# Minibinder variants against adenosylmethionine decarboxylase

The target is adenosylmethionine decarboxylase from Chloroflexota.

Target sequence: MLHVMLDLYGCNAELLADEALLRQVLNEYPTRIGMVKVSPVELRDIKTSNPLDDGFSGFVIIATSHISLHAWPPYGMVNIDIFSCEDFDAQETIIYAQTMFQTDDVEIHAVERALRSPRMSTKLAMQR

Starting binder sequence: RDFQSAEVLLAMIQLARELAESGDPRRRANGRRLLRQALDQTREFRASGVPIDEFLEEFAREASEIDPEIGREFEEEAREAR

Predicted complex (target, then binder):
């Protein structure tokens, strides 16, 4: 199961504070990367004791796992997680985020998870 | 599915190419940084037993066009996998 993590930097703070834009991203992201949304979007305006940690947190359930985001307007940063056991469009995953948040400053991490599951163990044995 | 892991690495390398071709020095630096991340991620996938070895020569070719030093490190990974 592949877990892709995007950290976007240098984002316009007004875009990251735009609740309607963030909800649009969570609503559209699944279809853009070839996944199926199975829940309404959850998005919360987060206030903490430190105003520099104010922002938005949200997610959407997809048929095979989830997509989440955390937007940090004071830092110009957004964190996006895509976790799925089904294939998704890797290039569109990155391109859509860059387009919607208007940045080329991207940190990308990926982890193959559940390597010891019967599903993954069978797959790895067949390829070796 | 292992095809998916290689597609993420190729997407990272392709974005690094686009940034490295920019006239903006900051975007070029971002591109080289992202290419280094792709190398580190390749090493982690190989160490974890993710079967991406058949793609390593392609990664090395793409990386060499962007940054010869990082390209040589990708070629080292490809050579070790042969």
């Amino acid at each position: 199961m592949l877990h892709v993590m995007l950290d976007l930097y240098g984002c316009n703070a007004e875009l990251l504070a735009d609740e309607a834009l963030l909800r649009q991203v969570l609503n559209e992201y699944p279809t853009r990367i070839g996944m199926v949304k199975v829940s309404p979007v959850e998005l919360r305006d987060i206030k903490t004791s430190n105003p520099l940690d104010d922002g938005f947190s949200g997610f959407v359930i997809i048929a095979t796992s989830h997509i989440s985001l955390h937007a940090w307007p004071p830092y110009g940063m957004v964190n996006i997680d895509i976790f799925s056991c089904e294939d998704f469009d890797a290039q569109e995953t990155i391109i859509y985020a860059q387009t919607m948040f208007q940045t080329d400053d991207v940190e990308i991490h990926a982890v193959e998870r559940a390597l010891r599951s019967p599903r993954m163990s069978t797959k790895l044995a067949m390829q070796r | 599915r292992d095809f998916q892991s290689a597609e993420v690495l190729l997407a990272m390398i392709q974005l690094a190419r686009e940034l490295a071709e920019s006239g903006d020095p900051r975007r070029r630096a971002n591109g080289r940084r992202l290419l280094r991340q792709a190398l580190d991620q390749t090493r982690e996938f190989r160490a974890s037993g993710v079967p991406i070895d058949e793609f390593l020569e392609e990664f090395a070719r793409e990386a060499s066009e962007i940054d010869p030093e990082i390209g040589r490190e990708f070629e080292e990974e490809a050579r070790e996998a042969r």

All structures and binding changes are a model's predictions, not measurements.

## The binder's N-terminal end and the target's strand edge

The first mutant, S5I, replaces a serine in binder helix 1 that hydrogen bonds to target E112. The change is predicted to be neutral, and the starting design remains the current lead. I5 rests against target L2 and E112, while binder Q41 shifts its packing from target A110 to H109. The added nonpolar contact may offset the lost hydrogen bond.

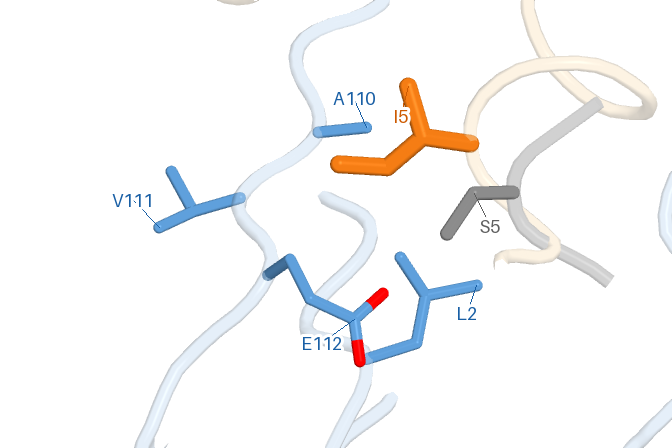
S5I with target L2, A110, V111 and E112, showing the old side chain in gray, the new one in orange and target residues in blue. Throughout, dashed lines are the polar contacts of just the one model drawn; the text counts only contacts that most of the models share.

Q37E alters a helix 2 glutamine that lies against target E107 and hydrogen bonds to the backbone of I108. Computed binding holds about level, and the change is not kept. E37 retains both interactions, though its negative charge now sits near that of E107. Its similarity in shape to glutamine may matter more than the repulsion.

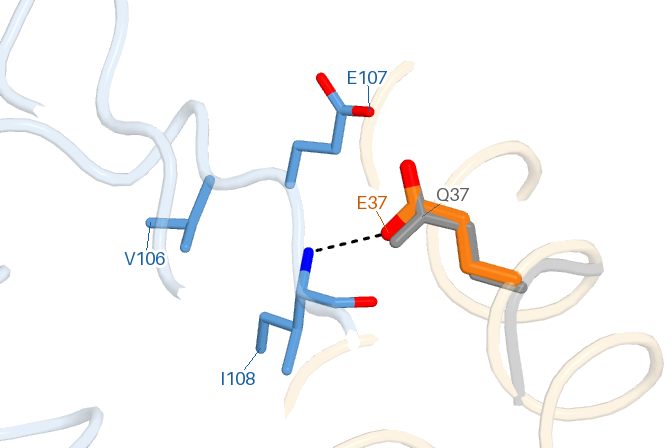
Q37E beside target V106, E107 and I108.

In helix 1, E7G removes a side chain that only grazes target A90. The mutant ranks alongside the current lead, which stays in place. G7 is just as marginally in touch with A90, suggesting that the glutamate contributes little to the interface.

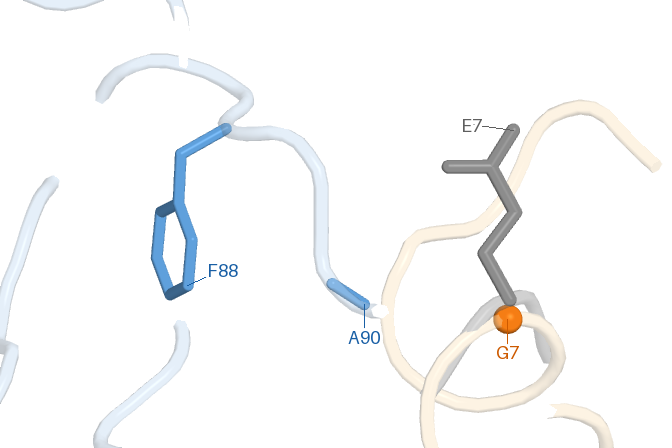
E7G with target F88 and A90.

F3N changes a residue in the binder's N-terminal loop that has no consistent contact with the target. This mutant is more likely to bind, by the model, and becomes the current lead. N3 has no lasting partner on the target either, so contacts do not explain the gain. One possibility is that asparagine, which often caps helices, suits the entry to helix 1.

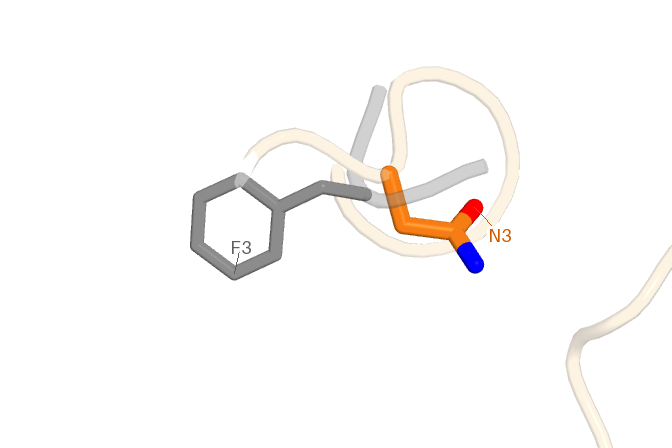
F3N, with no target residue near enough to be drawn.

## Helix faces over the target's strands

On the F3N background, L34F enlarges a helix 2 leucine that sits against target I108. Computed binding goes down, so the leucine stays. F34 reaches target V106 as well as I108, but binder L15 loses contact with target Q98. The rigid ring may disturb neighboring packing by more than its extra reach repays.

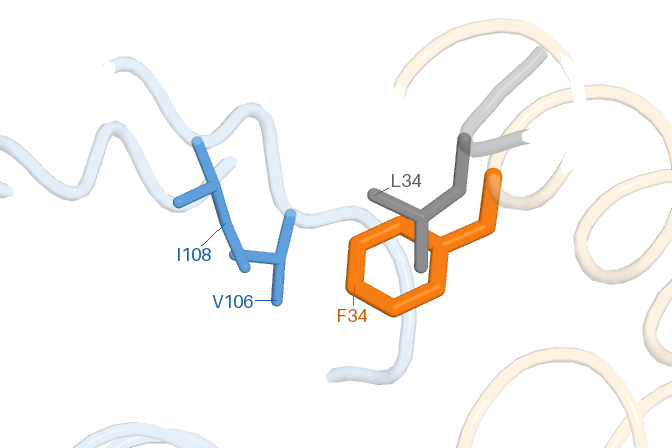
L34F next to target V106 and I108.

L34Y puts tyrosine in place of the same leucine over target I108. The change is predicted to be deleterious and is dropped. Y34 touches target V106 and I108 and forms hydrogen bonds to Q98 and to the backbone of D104 and V106. Binder L15 again leaves target Q98, this time for I94. Both aromatic residues thus rearrange the same neighbor, which points to crowding that new hydrogen bonds do not make up for.

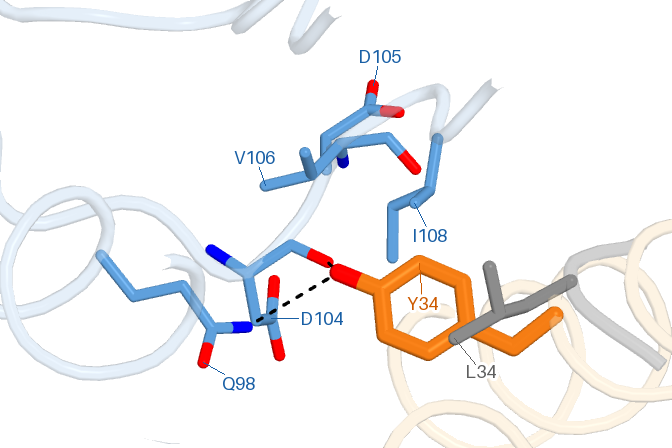
L34Y among target Q98, D104, D105, V106 and I108.

V8A shortens a helix 1 valine in light contact with target L2, V4, A90 and A110. The mutant ranks far lower than the current lead and is set aside. A8 brushes only L2 and A90, and binder F45 loses its packing against target L2. The valine probably helps fill a nonpolar hollow that alanine leaves open, so its faint contacts understate its role.

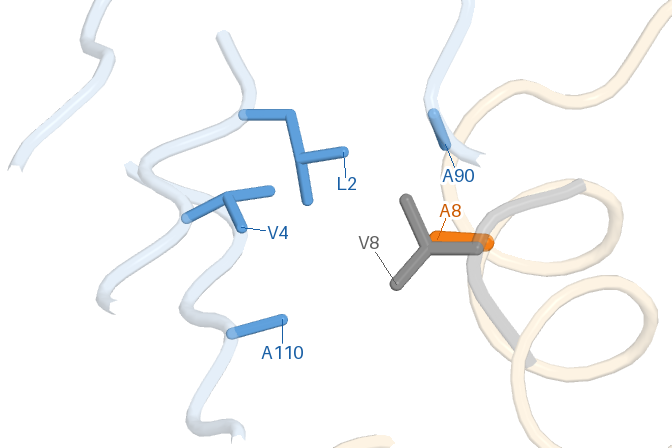
V8A with target L2, V4, A90 and A110.

Binder F45, in helix 2, covers target L2, A110 and V111, and F45W gives it a larger ring system. By the model, this mutant is less likely to bind, and F45 is retained. W45 meets the same target residues, so the contacts offer no clear explanation. The indole may simply fit this surface less closely than a phenyl ring.

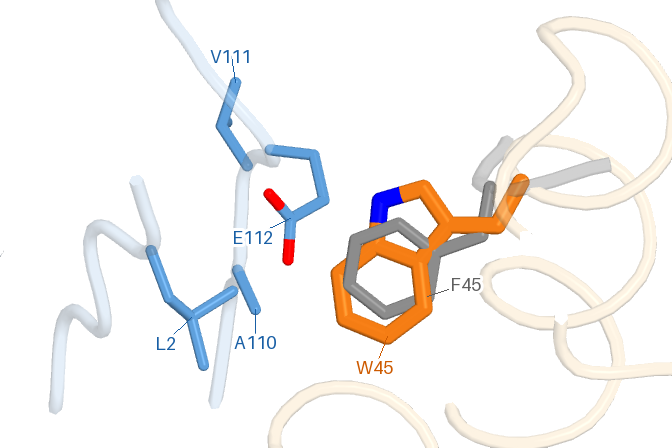
F45W against target L2, A110, V111 and E112.

Q41F replaces a helix 2 glutamine that both touches target A110 and hydrogen bonds to its backbone. Computed binding falls sharply, and the current lead is unchanged. The model cannot place this mutant on the target reliably, so no new contacts can be assigned. A likely cause is that phenylalanine adds bulk against the strand while leaving its polar backbone without a partner.

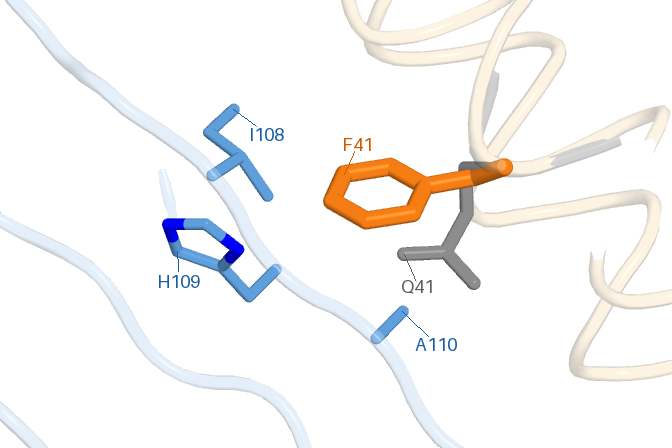
Q41F with target I108, H109 and A110.

## Acidic patches, the nonpolar hollow and the binder's loops

L19N makes a polar residue of the helix 1 leucine that leans on target D104. The predicted effect is neutral, and the change is not carried forward. N19 only skims D104, while binder R27 gains packing there and binder L34 loses its contact with target I108. A leucine beside a charged loop residue probably provides little hydrophobic benefit to lose.

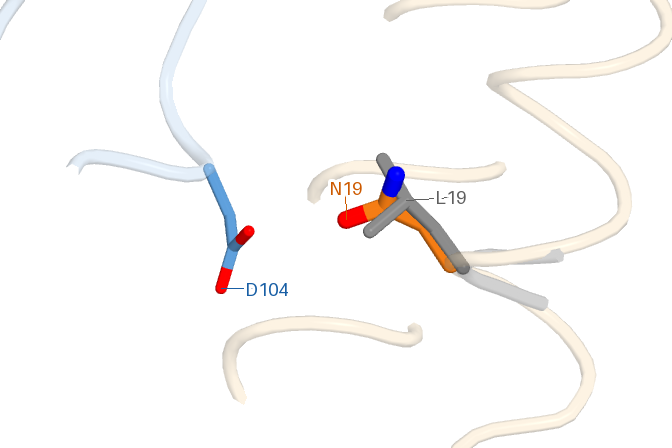
L19N near target D104.

In helix 2, N30E changes an asparagine that lies against target D105. The mutant ranks lower, so N30 stays. E30 still touches D105, but now brings a carboxylate close to that of the aspartate. Repulsion is the likely cost, especially with target D104 adjacent. Q37E creates a similar pairing without a clear penalty, so the price of like charges appears to depend on location.

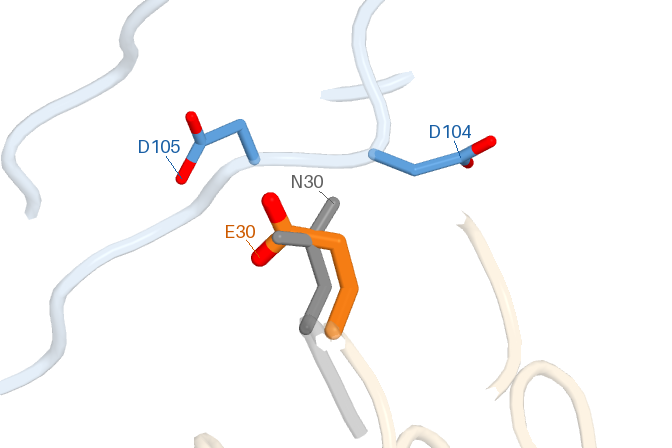
N30E beside target D104 and D105.

V8L returns to the helix 1 valine that loosely contacts target L2, V4, A90 and A110. The change is predicted to be beneficial, making F3N/V8L the current lead. L8 packs properly against A90, and binder D2 gains a backbone hydrogen bond to target Q127. Alanine, valine and leucine rank in order of size here, consistent with a nonpolar hollow that the longer side chain fills better.

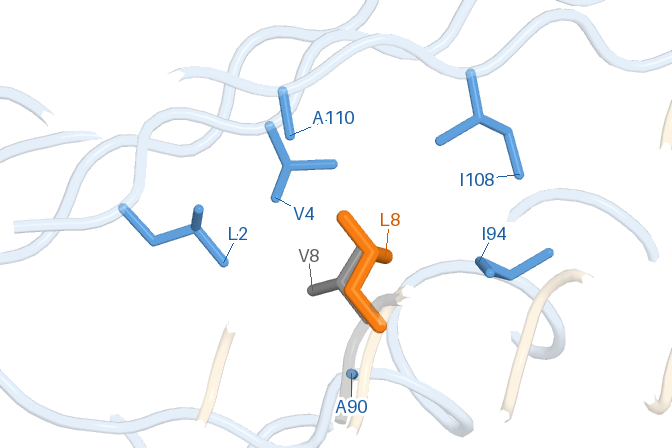
V8L among target L2, V4, A90, I94, I108 and A110.

G23D adds an acidic side chain to the loop between binder helices 1 and 2, where the glycine makes no regular target contact. Computed binding is essentially unchanged, and the current lead keeps G23. D23 also stays clear of the target, which probably explains why the added charge is tolerated.

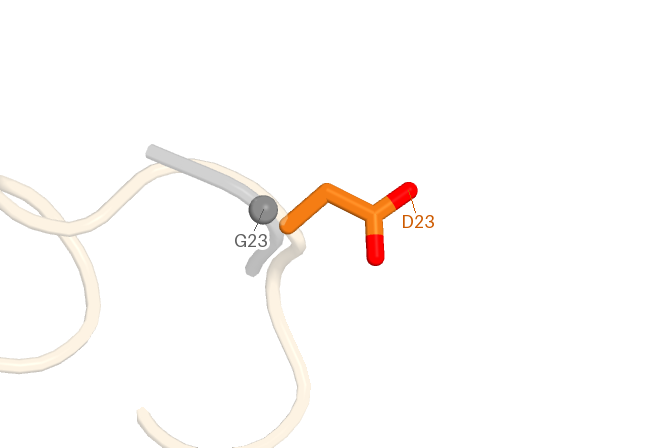
G23D, with no target residue close enough to appear.

V50K changes a valine in the loop after helix 2 that rests on target E112. The model finds this mutant less likely to bind, and it is not adopted. K50 still touches E112 but forms no salt bridge with it. Binder D2, F45 and P51 lose contacts with target Q127, V111 and L124, respectively. The long, flexible lysine may unsettle the local packing without gaining much from the opposite charge.

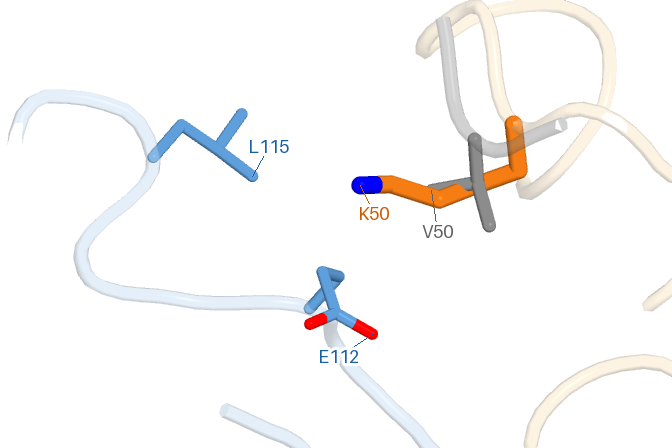
V50K with target E112 and L115.

## The aromatic contact and the target's helix

F45V puts a small, branched side chain in place of the helix 2 ring that spans target L2, A110 and V111. The change is predicted to be strongly deleterious and is discarded. V45 makes no persistent contact with the target, and binder Q41 no longer packs against A110, although binder L8 gains target V4. Valine is hydrophobic but apparently too short to reach this patch.

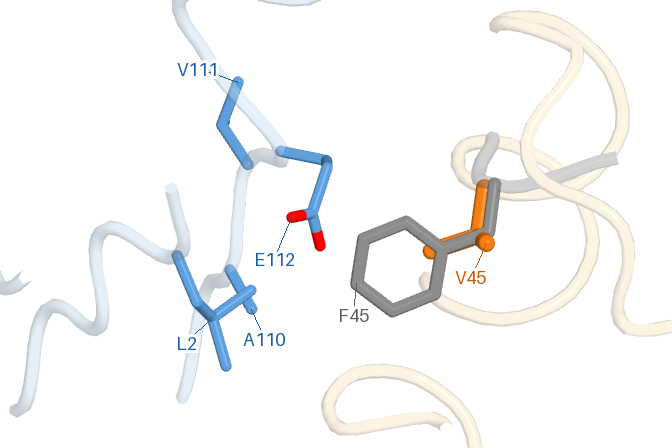
F45V with target L2, A110, V111 and E112.

F45Y instead adds a hydroxyl to the ring over target L2, A110 and V111. Computed binding drops, and phenylalanine is again retained. Y45 keeps only the contact with A110, perhaps because the hydroxyl is hard to accommodate on a nonpolar surface and displaces the ring. With tryptophan and valine also ranking lower, the site seems to select for both the size and the nonpolar character of phenylalanine.

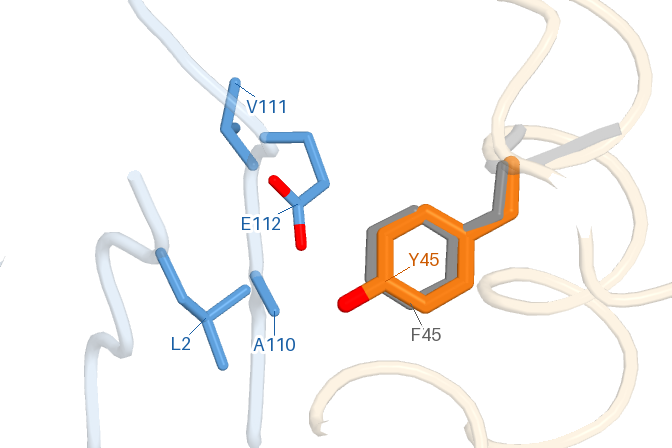
F45Y beside target L2, A110, V111 and E112.

L15A trims a helix 1 leucine that contacts Q98 in the target's helix. The mutant ranks higher, and F3N/V8L/L15A becomes the current lead. A15 itself only brushes target I94, but binder L8 now packs against target L2 and V4, and binder A11 against target A90. Removing bulk may let helix 1 settle closer to the target, so that the benefit arises at other positions along the helix.

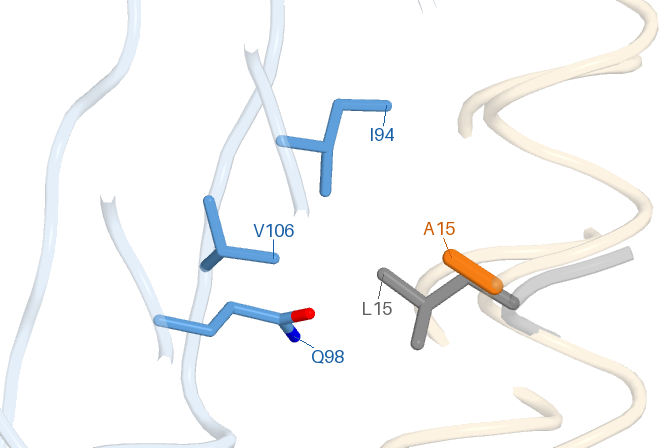
L15A with target I94, Q98 and V106.

One helical turn away, A11V enlarges a binder alanine that sits against target A90 and Q91. This mutant is far less likely to bind, by the model, and A11 stays. V11 touches the same residues, but binder L8 loses its packing against target L2 and V4. The branched side chain probably acts as a wedge between the helices and lifts L8 partly out of the hollow.

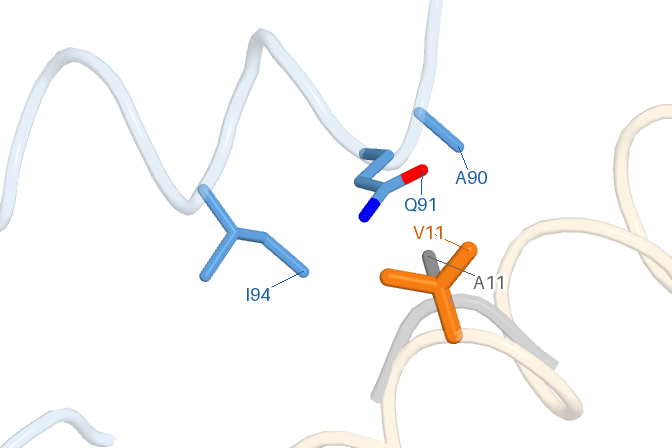
A11V against target A90, Q91 and I94.

## The whole interface

The best design in the series is F3N/V8L/L15A. It ranks far higher than the starting design in predicted binding, and its interface is modelled with confidence.

Final binder sequence: RDNQSAELLLAMIQAARELAESGDPRRRANGRRLLRQALDQTREFRASGVPIDEFLEEFAREASEIDPEIGREFEEEAREAR

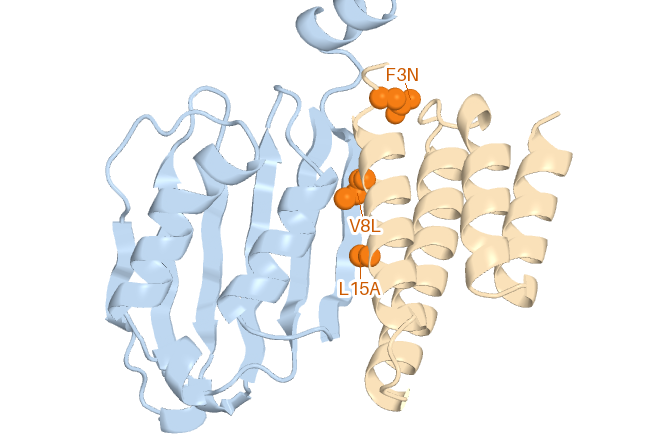
The final complex, with the target in pale blue, the binder in pale orange and the side chains that differ from the start as orange spheres.

On binder helix 1, the predictions favor a larger nonpolar side chain facing the hollow and small ones facing the target's helix. Leucine at position 8 reaches target L2, V4 and A90, while alanines at 11 and 15 appear to allow a close approach. Just ahead of the helix, asparagine is preferred to phenylalanine at position 3, despite making no steady contact.

On helix 2, they favor phenylalanine at 45 over target L2, A110 and V111, leucine at 34 over V106 and I108, and glutamine at 41 to hydrogen bond with the backbone of A110. Neutral asparagine suits position 30 better than glutamate, and compact valine suits loop position 50 better than lysine. Binder R27 and R33 form modelled salt bridges with target D104 and D105, and binder M12 contacts target I108, though no mutant tests these residues. Binder positions 5, 7, 19, 23 and 37 each tolerate the one change tried.

The changes most to avoid, by the model, are shrinking binder position 8 or 45, enlarging position 11, and replacing Q41 with a nonpolar ring. Aromatic residues at 34, larger or more polar rings at 45, an acid at 30 and lysine at 50 carry smaller but clear predicted costs. Overall, the predictions favor side chains sized to let both helices lie close to the target, even over ones that make more contacts of their own.